# Editing a minibinder against an acyl carrier protein

The target is the Act minimal PKS acyl carrier protein from Actinomycetes, which carries the growing chain during polyketide synthesis.

Target sequence: MKELTLDDLRSLMRLSAGEDESIDLDGDIIDTTFKDLAYDSLAVLEMASRLERDWGVIVPDEVAATLETPRAVLDYVNERAAVN

The starting binder has 80 residues: SPKKLTEKQVKKLYEKFSESPIYRRQMRKVKKKAPELGSKEELADYIHEVFSPLSGYLEKKFPGYDVKDIWLKLFEFSEQ

Computed backbone of the complex, before any changes:
């Protein structure tokens, strides 16, 4: 089973509706909050939907709302992917 | 044929999405372009294009619905 990396997550984030070009997604973003990355709750819900489609990990809406950083997303997805 | 959202469902979805700065930015793009479009079909296509980065969520939430129609209904609701 392929592990979700920060680079994979960067690619998903670029595809979502975040258009703030001043934010450097290639920088040290792993512990930066989505709020500070200009990713609102709708963008996070879209990211979660793409993760479900592309990585097979279900992220319920209420769980997605609790994932405040890229690290939290990586941890959630990779823990559940490792179980299967 | 695809399922359609009720007016109550459209209102609730609009209220949720309107809290999103990203949604509001994309809606402003649509409203700026809308007067230049000559048909409802051209408008629906443009709306679908602008909101395509957010359509994955709607596809997950409303399986069996036409997502392009959902975006059009949200735009029409916003114009009331």
């Amino acid at each position: 089973m392929k592990e979700l990396t920060l680079d994979d997550l960067r690619s998903l984030m670029r595809l979502s509706a975040g258009e703030d070009e001043s934010i450097d997604l290639d920088g040290d973003i792993i512990d930066t909050t989505f709020k500070d990355l200009a990713y609102d709750s709708l963008a996070v819900l879209e990211m979660a939907s793409r993760l479900e489609r592309d990585w097979g990990v279900i992220v319920p809406d209420e769980v997605a709302a609790t994932l405040e950083t890229p690290r939290a997303v990586l941890d959630y997805v990779n823990e559940r992917a490792a179980v299967n | 044929s695809p399922k359609k959202l009720t007016e109550k469902q459209v209102k609730k979805l609009y209220e949720k999405f309107s809290e999103s700065p990203i949604y509001r930015r994309q809606m402003r793009k649509v409203k700026k372009k809308a007067p230049e479009l000559g048909s409802k079909e051209e408008l629906a296509d443009y709306i679908h294009e602008v909101f395509s980065p957010l359509s994955g969520y709607l596809e997950k939430k409303f399986p069996g619905y036409d997502v392009k129609d959902i975006w059009l209904k949200l735009f029409e609701f916003s114009e009331q």

The site spans the target's A17, L42 and L45, bordered by acidic D40, E46, E52 and D61 and basic R50 and R53. The binder meets it with helices 1, 2 and 4 and adjoining loops. The structures and binding effects here may be plausible, but all are predicted rather than measured.

## G56->T and K60->Y

What do two edits in the binder's helix 4 do?

Result: Predicted affinity rises, and this mutant becomes the running best. T56 keeps glycine's backbone hydrogen bond to the target's E46, adds another, and packs against S49 and R50. Y60 gives up lysine's salt bridge with E52 to lie against E52 and R53. Either edit could be responsible. Elsewhere, the binder's K16 gains contacts with L45 and D61.

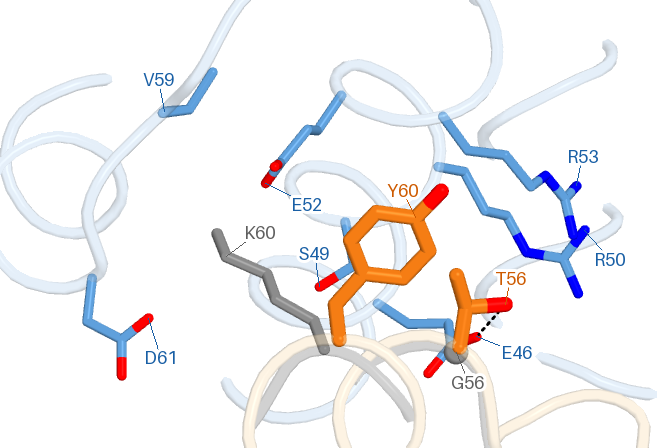
G56->T and K60->Y near the target's E46, S49, E52 and R53, with old side chains gray, new ones orange and target residues blue. Here and below, any dashes link polar atoms that lie close in one sampled model; the text counts only contacts that most of the models share.

## V10->L and T56->D

How does aspartate at 56 fare alongside leucine in helix 1?

Result: This is a much poorer predicted binder. Neither residue at position 10 steadily touches the target. D56 forms salt bridges with the target's R50 and R53 but sits close to E46, where like-charge repulsion may outweigh them.

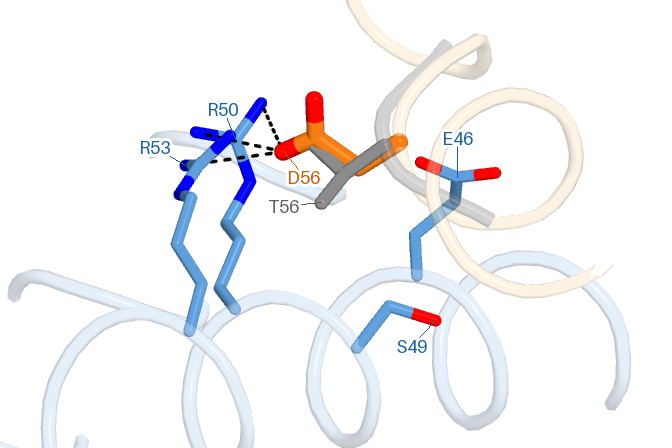
T56->D near the target's E46, R50 and R53.

## K16->I and Y57->L

What if both positions turn aliphatic?

Result: Predicted affinity falls sharply, and no reliable pose emerges. The binder's K16 and Y57 each packed on the target's L45 and made a polar bond to D61. The replacements could supply packing, but neither side chain can bond to a carboxylate.

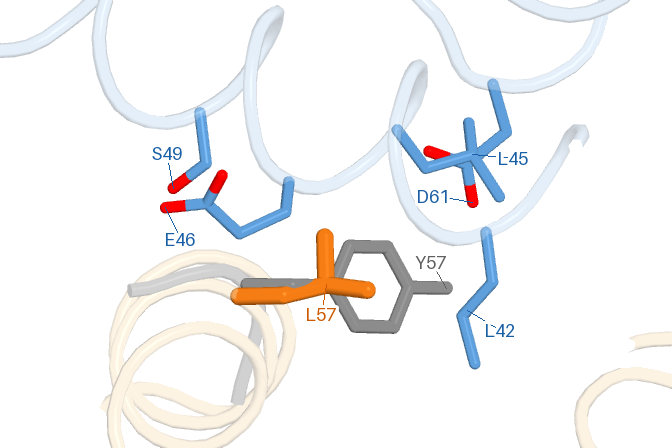
Y57->L near the target's L45, E46 and D61.

## S55->G and Y57->R

What about glycine and arginine in helix 4?

Result: The mutant is a far poorer predicted binder. R57 still reaches the target's L45 and E46 and forms a salt bridge with D61, but the binder's K16 loses its own, perhaps through competition. G55 loses serine's backbone hydrogen bond to E46 and may loosen the helix.

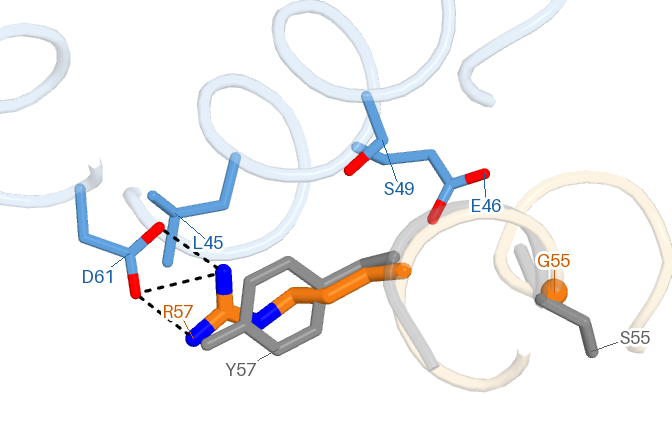
S55->G and Y57->R near the target's L45, E46 and D61.

## S20->N and P53->N

How do two loop asparagines fare?

Result: Predicted affinity falls steeply. N20 hydrogen-bonds to the target's S41 as well as D40, while N53 trades proline's backbone bond to R50 for contacts with S16, A17 and G18. Packing by the binder's K16, P21 and I22 is lost, which may cost more than the new bonds return.

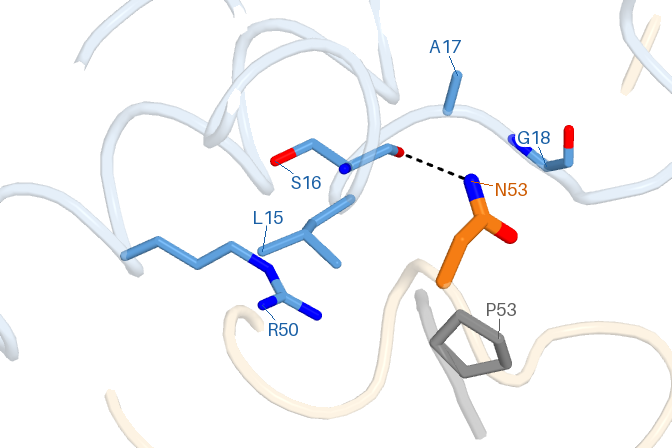
P53->N near the target's S16, A17, G18 and R50.

## I22->Q and S55->R

What do longer, polar side chains do in helices 2 and 4?

Result: They make a poorer predicted binder. Q22 keeps the backbone bond to the target's D40 but packs on E21 instead of A17, whose methyl group plausibly suits isoleucine better. R55 only grazes E46, which serine hydrogen-bonded through its backbone.

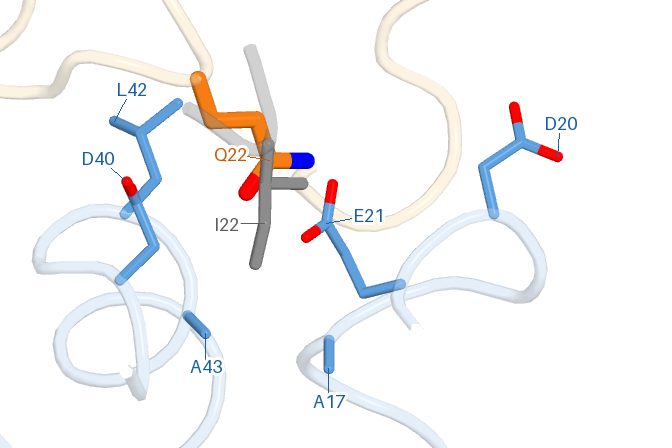
I22->Q near the target's A17, E21 and D40.

## F17->T and I22->D

What if two hydrophobic residues become small and polar?

Result: Predicted affinity falls a long way, with no dependable pose. The binder's F17 had covered the target's L42, and I22 had rested on A17 and D40. Threonine offers less nonpolar surface, and aspartate would bring negative charge toward D40.

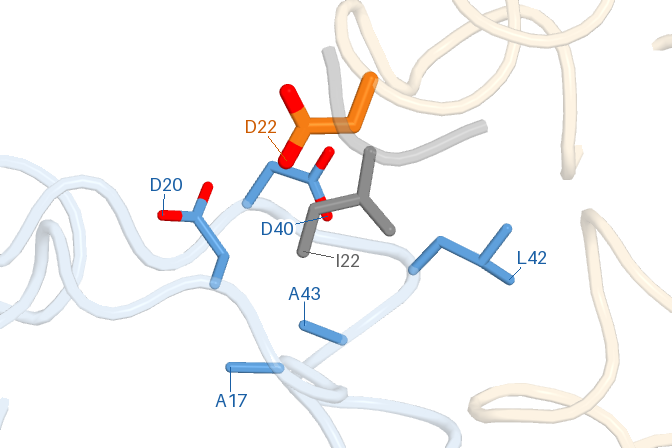
I22->D near the target's A17, D40 and L42.

## R25->P and Y57->A

How do proline in helix 2 and alanine in helix 4 fare?

Result: This is a much poorer predicted binder, and its placement is uncertain. Proline cannot make R25's salt bridge to the target's D20 and may distort the helix. Alanine lacks the ring and hydroxyl that Y57 presented to L45 and D61.

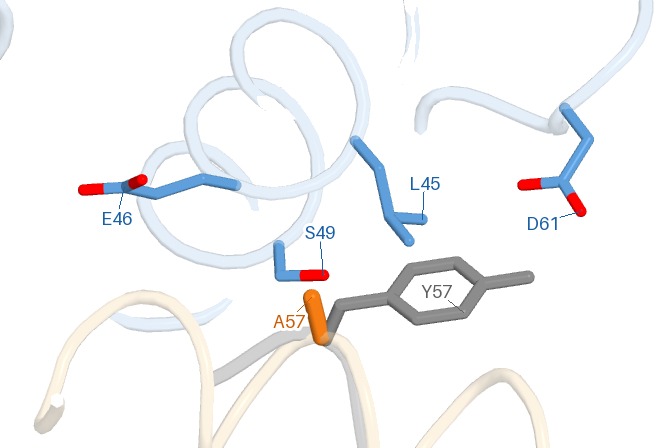
Y57->A near the target's L45, E46 and D61.

## T56->Q and Y60->D

What happens with glutamine and aspartate in helix 4?

Result: Predicted affinity falls heavily. The binder shifts, leaving Q56 against the target's S41 and D60 scarcely reaching it. Their former contacts from E46 to R53 disappear. Glutamine may fit threonine's space badly, or the target's E52 may repel aspartate.

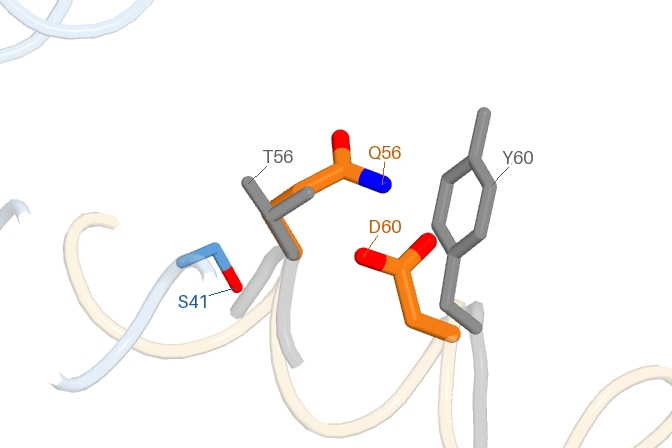
T56->Q and Y60->D near the target's S41, with the old binder laid onto the new pose.

## S20->Q and T56->K

What if two hydroxyl-bearing residues grow longer?

Result: A far poorer predicted binder emerges, without a trustworthy pose. S20 and T56 had hydrogen-bonded to the target's D40 and E46, respectively. Lysine could pair with E46, but would also approach the positive R50 and R53.

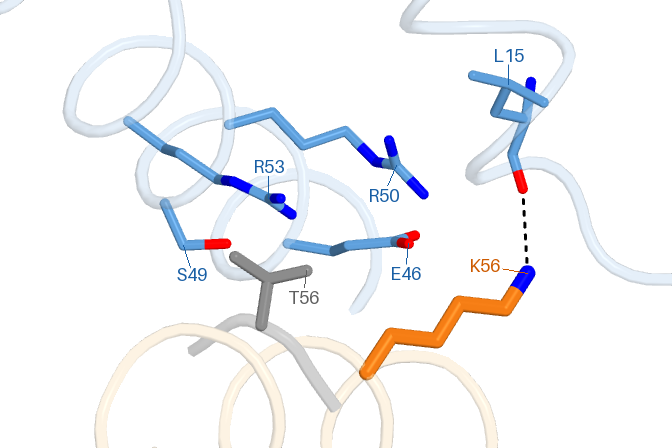
T56->K near the target's E46, R50 and R53.

## T56->D and Y57->F

How does aspartate at 56 fare beside phenylalanine?

Result: Predicted affinity falls sharply, and the model settles on no convincing pose. Phenylalanine keeps the ring but lacks the hydroxyl for bonding to the target's D61. D56 also appeared in an earlier large drop, so the hydroxyl's value remains unclear.

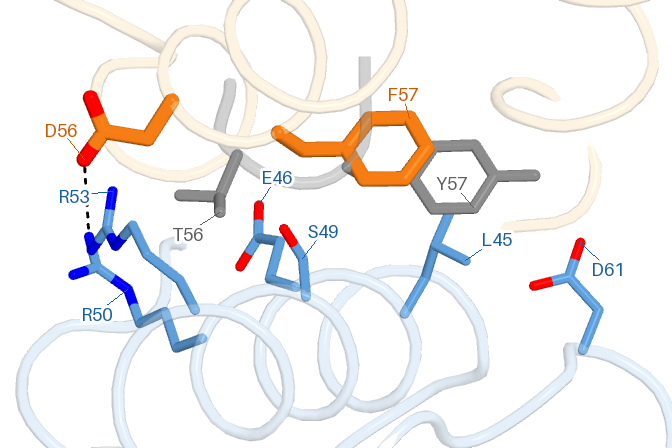
T56->D and Y57->F near the target's L45, E46, R50 and D61.

## S20->Y and P21->N

What do edits at the entrance to helix 2 do?

Result: The mutant is a much poorer predicted binder. Y20 packs on the target's S41 and L42 but loses serine's hydrogen bond to D40. N21 replaces proline's packing on D40 with a backbone bond. The ring may be too bulky for this loop position.

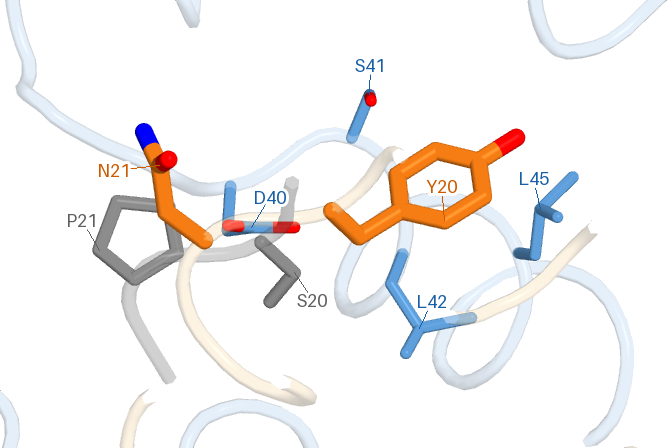
S20->Y and P21->N near the target's D40, S41 and L42.

## F17->W and T56->Q

What if both side chains get bigger?

Result: Predicted affinity falls far, leaving no reliable pose. Tryptophan may crowd the spot where F17 met the target's L42, while glutamine replaces threonine's compact fit against E46, S49 and R50. Both mutants carrying Q56 suffer large predicted losses.

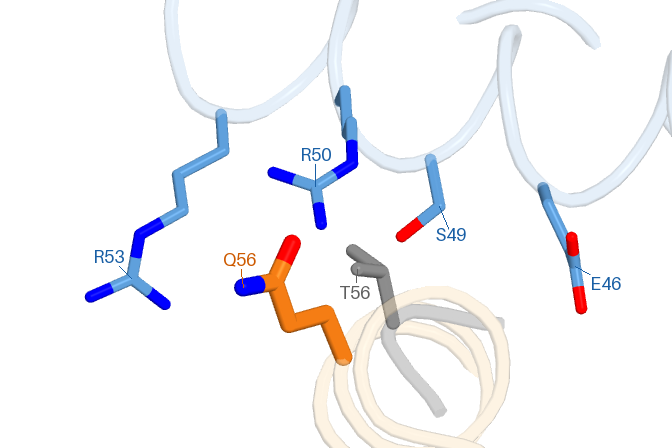
T56->Q near the target's E46, S49 and R50.

## K16->F and S55->R

How does phenylalanine in helix 1 fare with arginine at 55?

Result: This is a poorer predicted binder. F16 still packs on the target's L45 but cannot form lysine's salt bridge with D61. R55 again loses the backbone bond to E46, so either change may account for the decline.

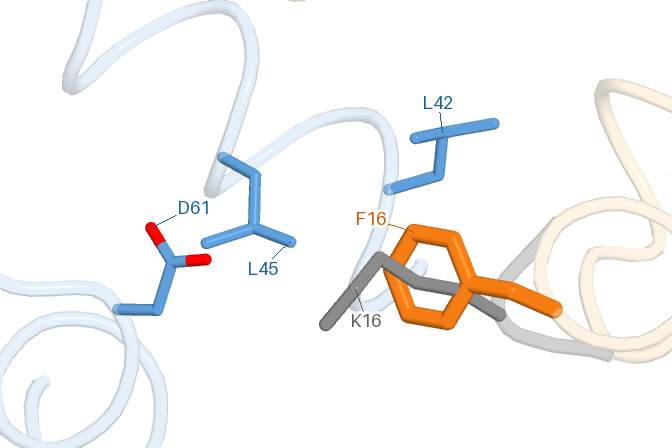
K16->F near the target's L42, L45 and D61.

## P21->R and I22->R

What do two arginines do in helix 2?

Result: Predicted affinity falls. R21 hardly reaches the target's D40. R22 keeps its backbone bond to D40 and touches E21, but swaps packing on A17 for a hydrogen bond to its backbone. Neither arginine forms a salt bridge despite the nearby acids.

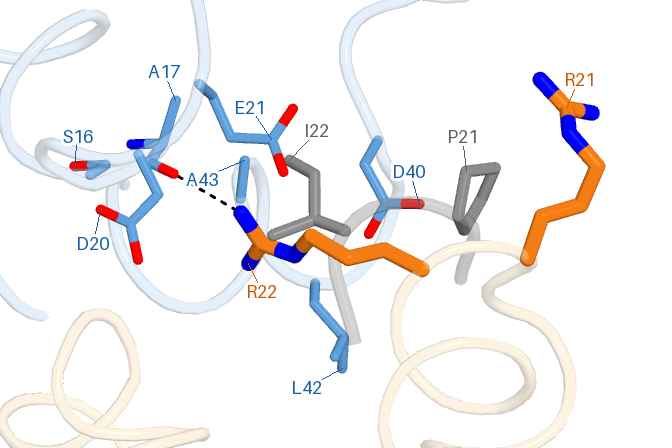
P21->R and I22->R near the target's A17, E21 and D40.

## P21->K and L54->G

What about lysine in helix 2 and glycine just before helix 4?

Result: This mutant is a better predicted binder and becomes the running best. K21 trades packing on the target's D40 for a backbone hydrogen bond. G54 gives up leucine's contacts with A17 and G18 and bonds to E46 through its backbone. The binder's F17 gains packing on L45, as do S20 and F51 on L42. Glycine may let the loop settle closer, though the edits are not tested separately.

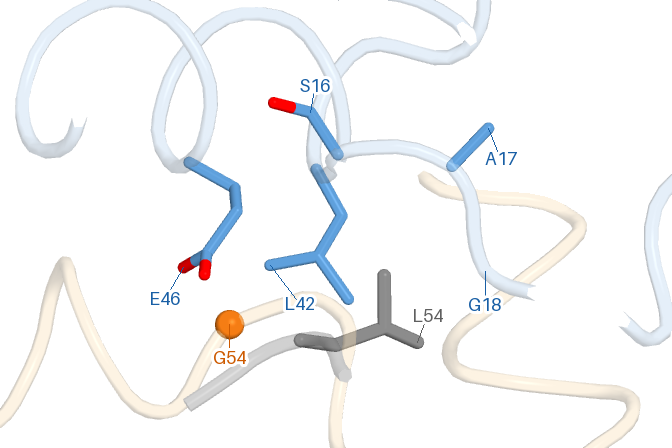
L54->G near the target's A17, G18, L42 and E46.

## What this target wants

The best design carries P21->K, L54->G, G56->T and K60->Y, and is a far better predicted binder than the start.

Final sequence: SPKKLTEKQVKKLYEKFSESKIYRRQMRKVKKKAPELGSKEELADYIHEVFSPGSTYLEYKFPGYDVKDIWLKLFEFSEQ

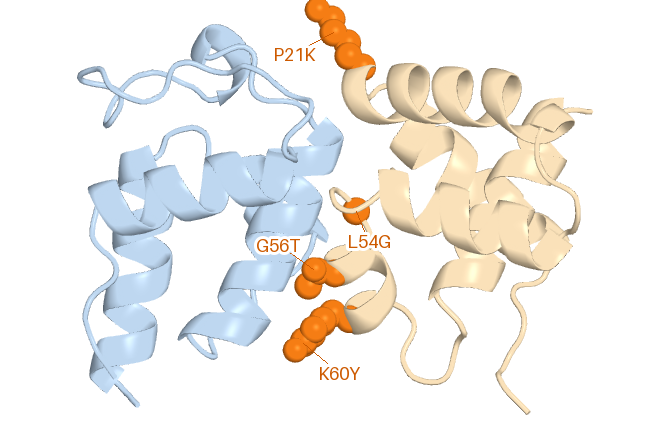
The final complex, with the target pale blue, the binder pale orange and side chains changed from the start as orange spheres.

Because every mutant pairs two edits, preferences at single positions are inferences. The predictions favor backbone hydrogen bonds from binder positions 54 to 57 converging on the target's E46. Glycine at 54, serine at 55 and compact, neutral threonine at 56 suit this arrangement. They also favor K16 and Y57, which each combine packing on L45 with a polar bond to D61, and tyrosine at 60 against E52 and R53.

Across the rest of the site, the favored binder has phenylalanine at 17 over the target's L42 and L45, isoleucine at 22 against A17, and a small serine at 20 bonding to D40. The backbones of 21 and 22 also bond to D40, while R25 and K29 pair with the target's E21 and D20.

The predictions argue against charged or long side chains at 56, larger ones at 20 and 55, polar ones at 22, and replacing K16, F17 or Y57. Extra positive charge alone is no dependable route to higher predicted affinity on this acidic surface.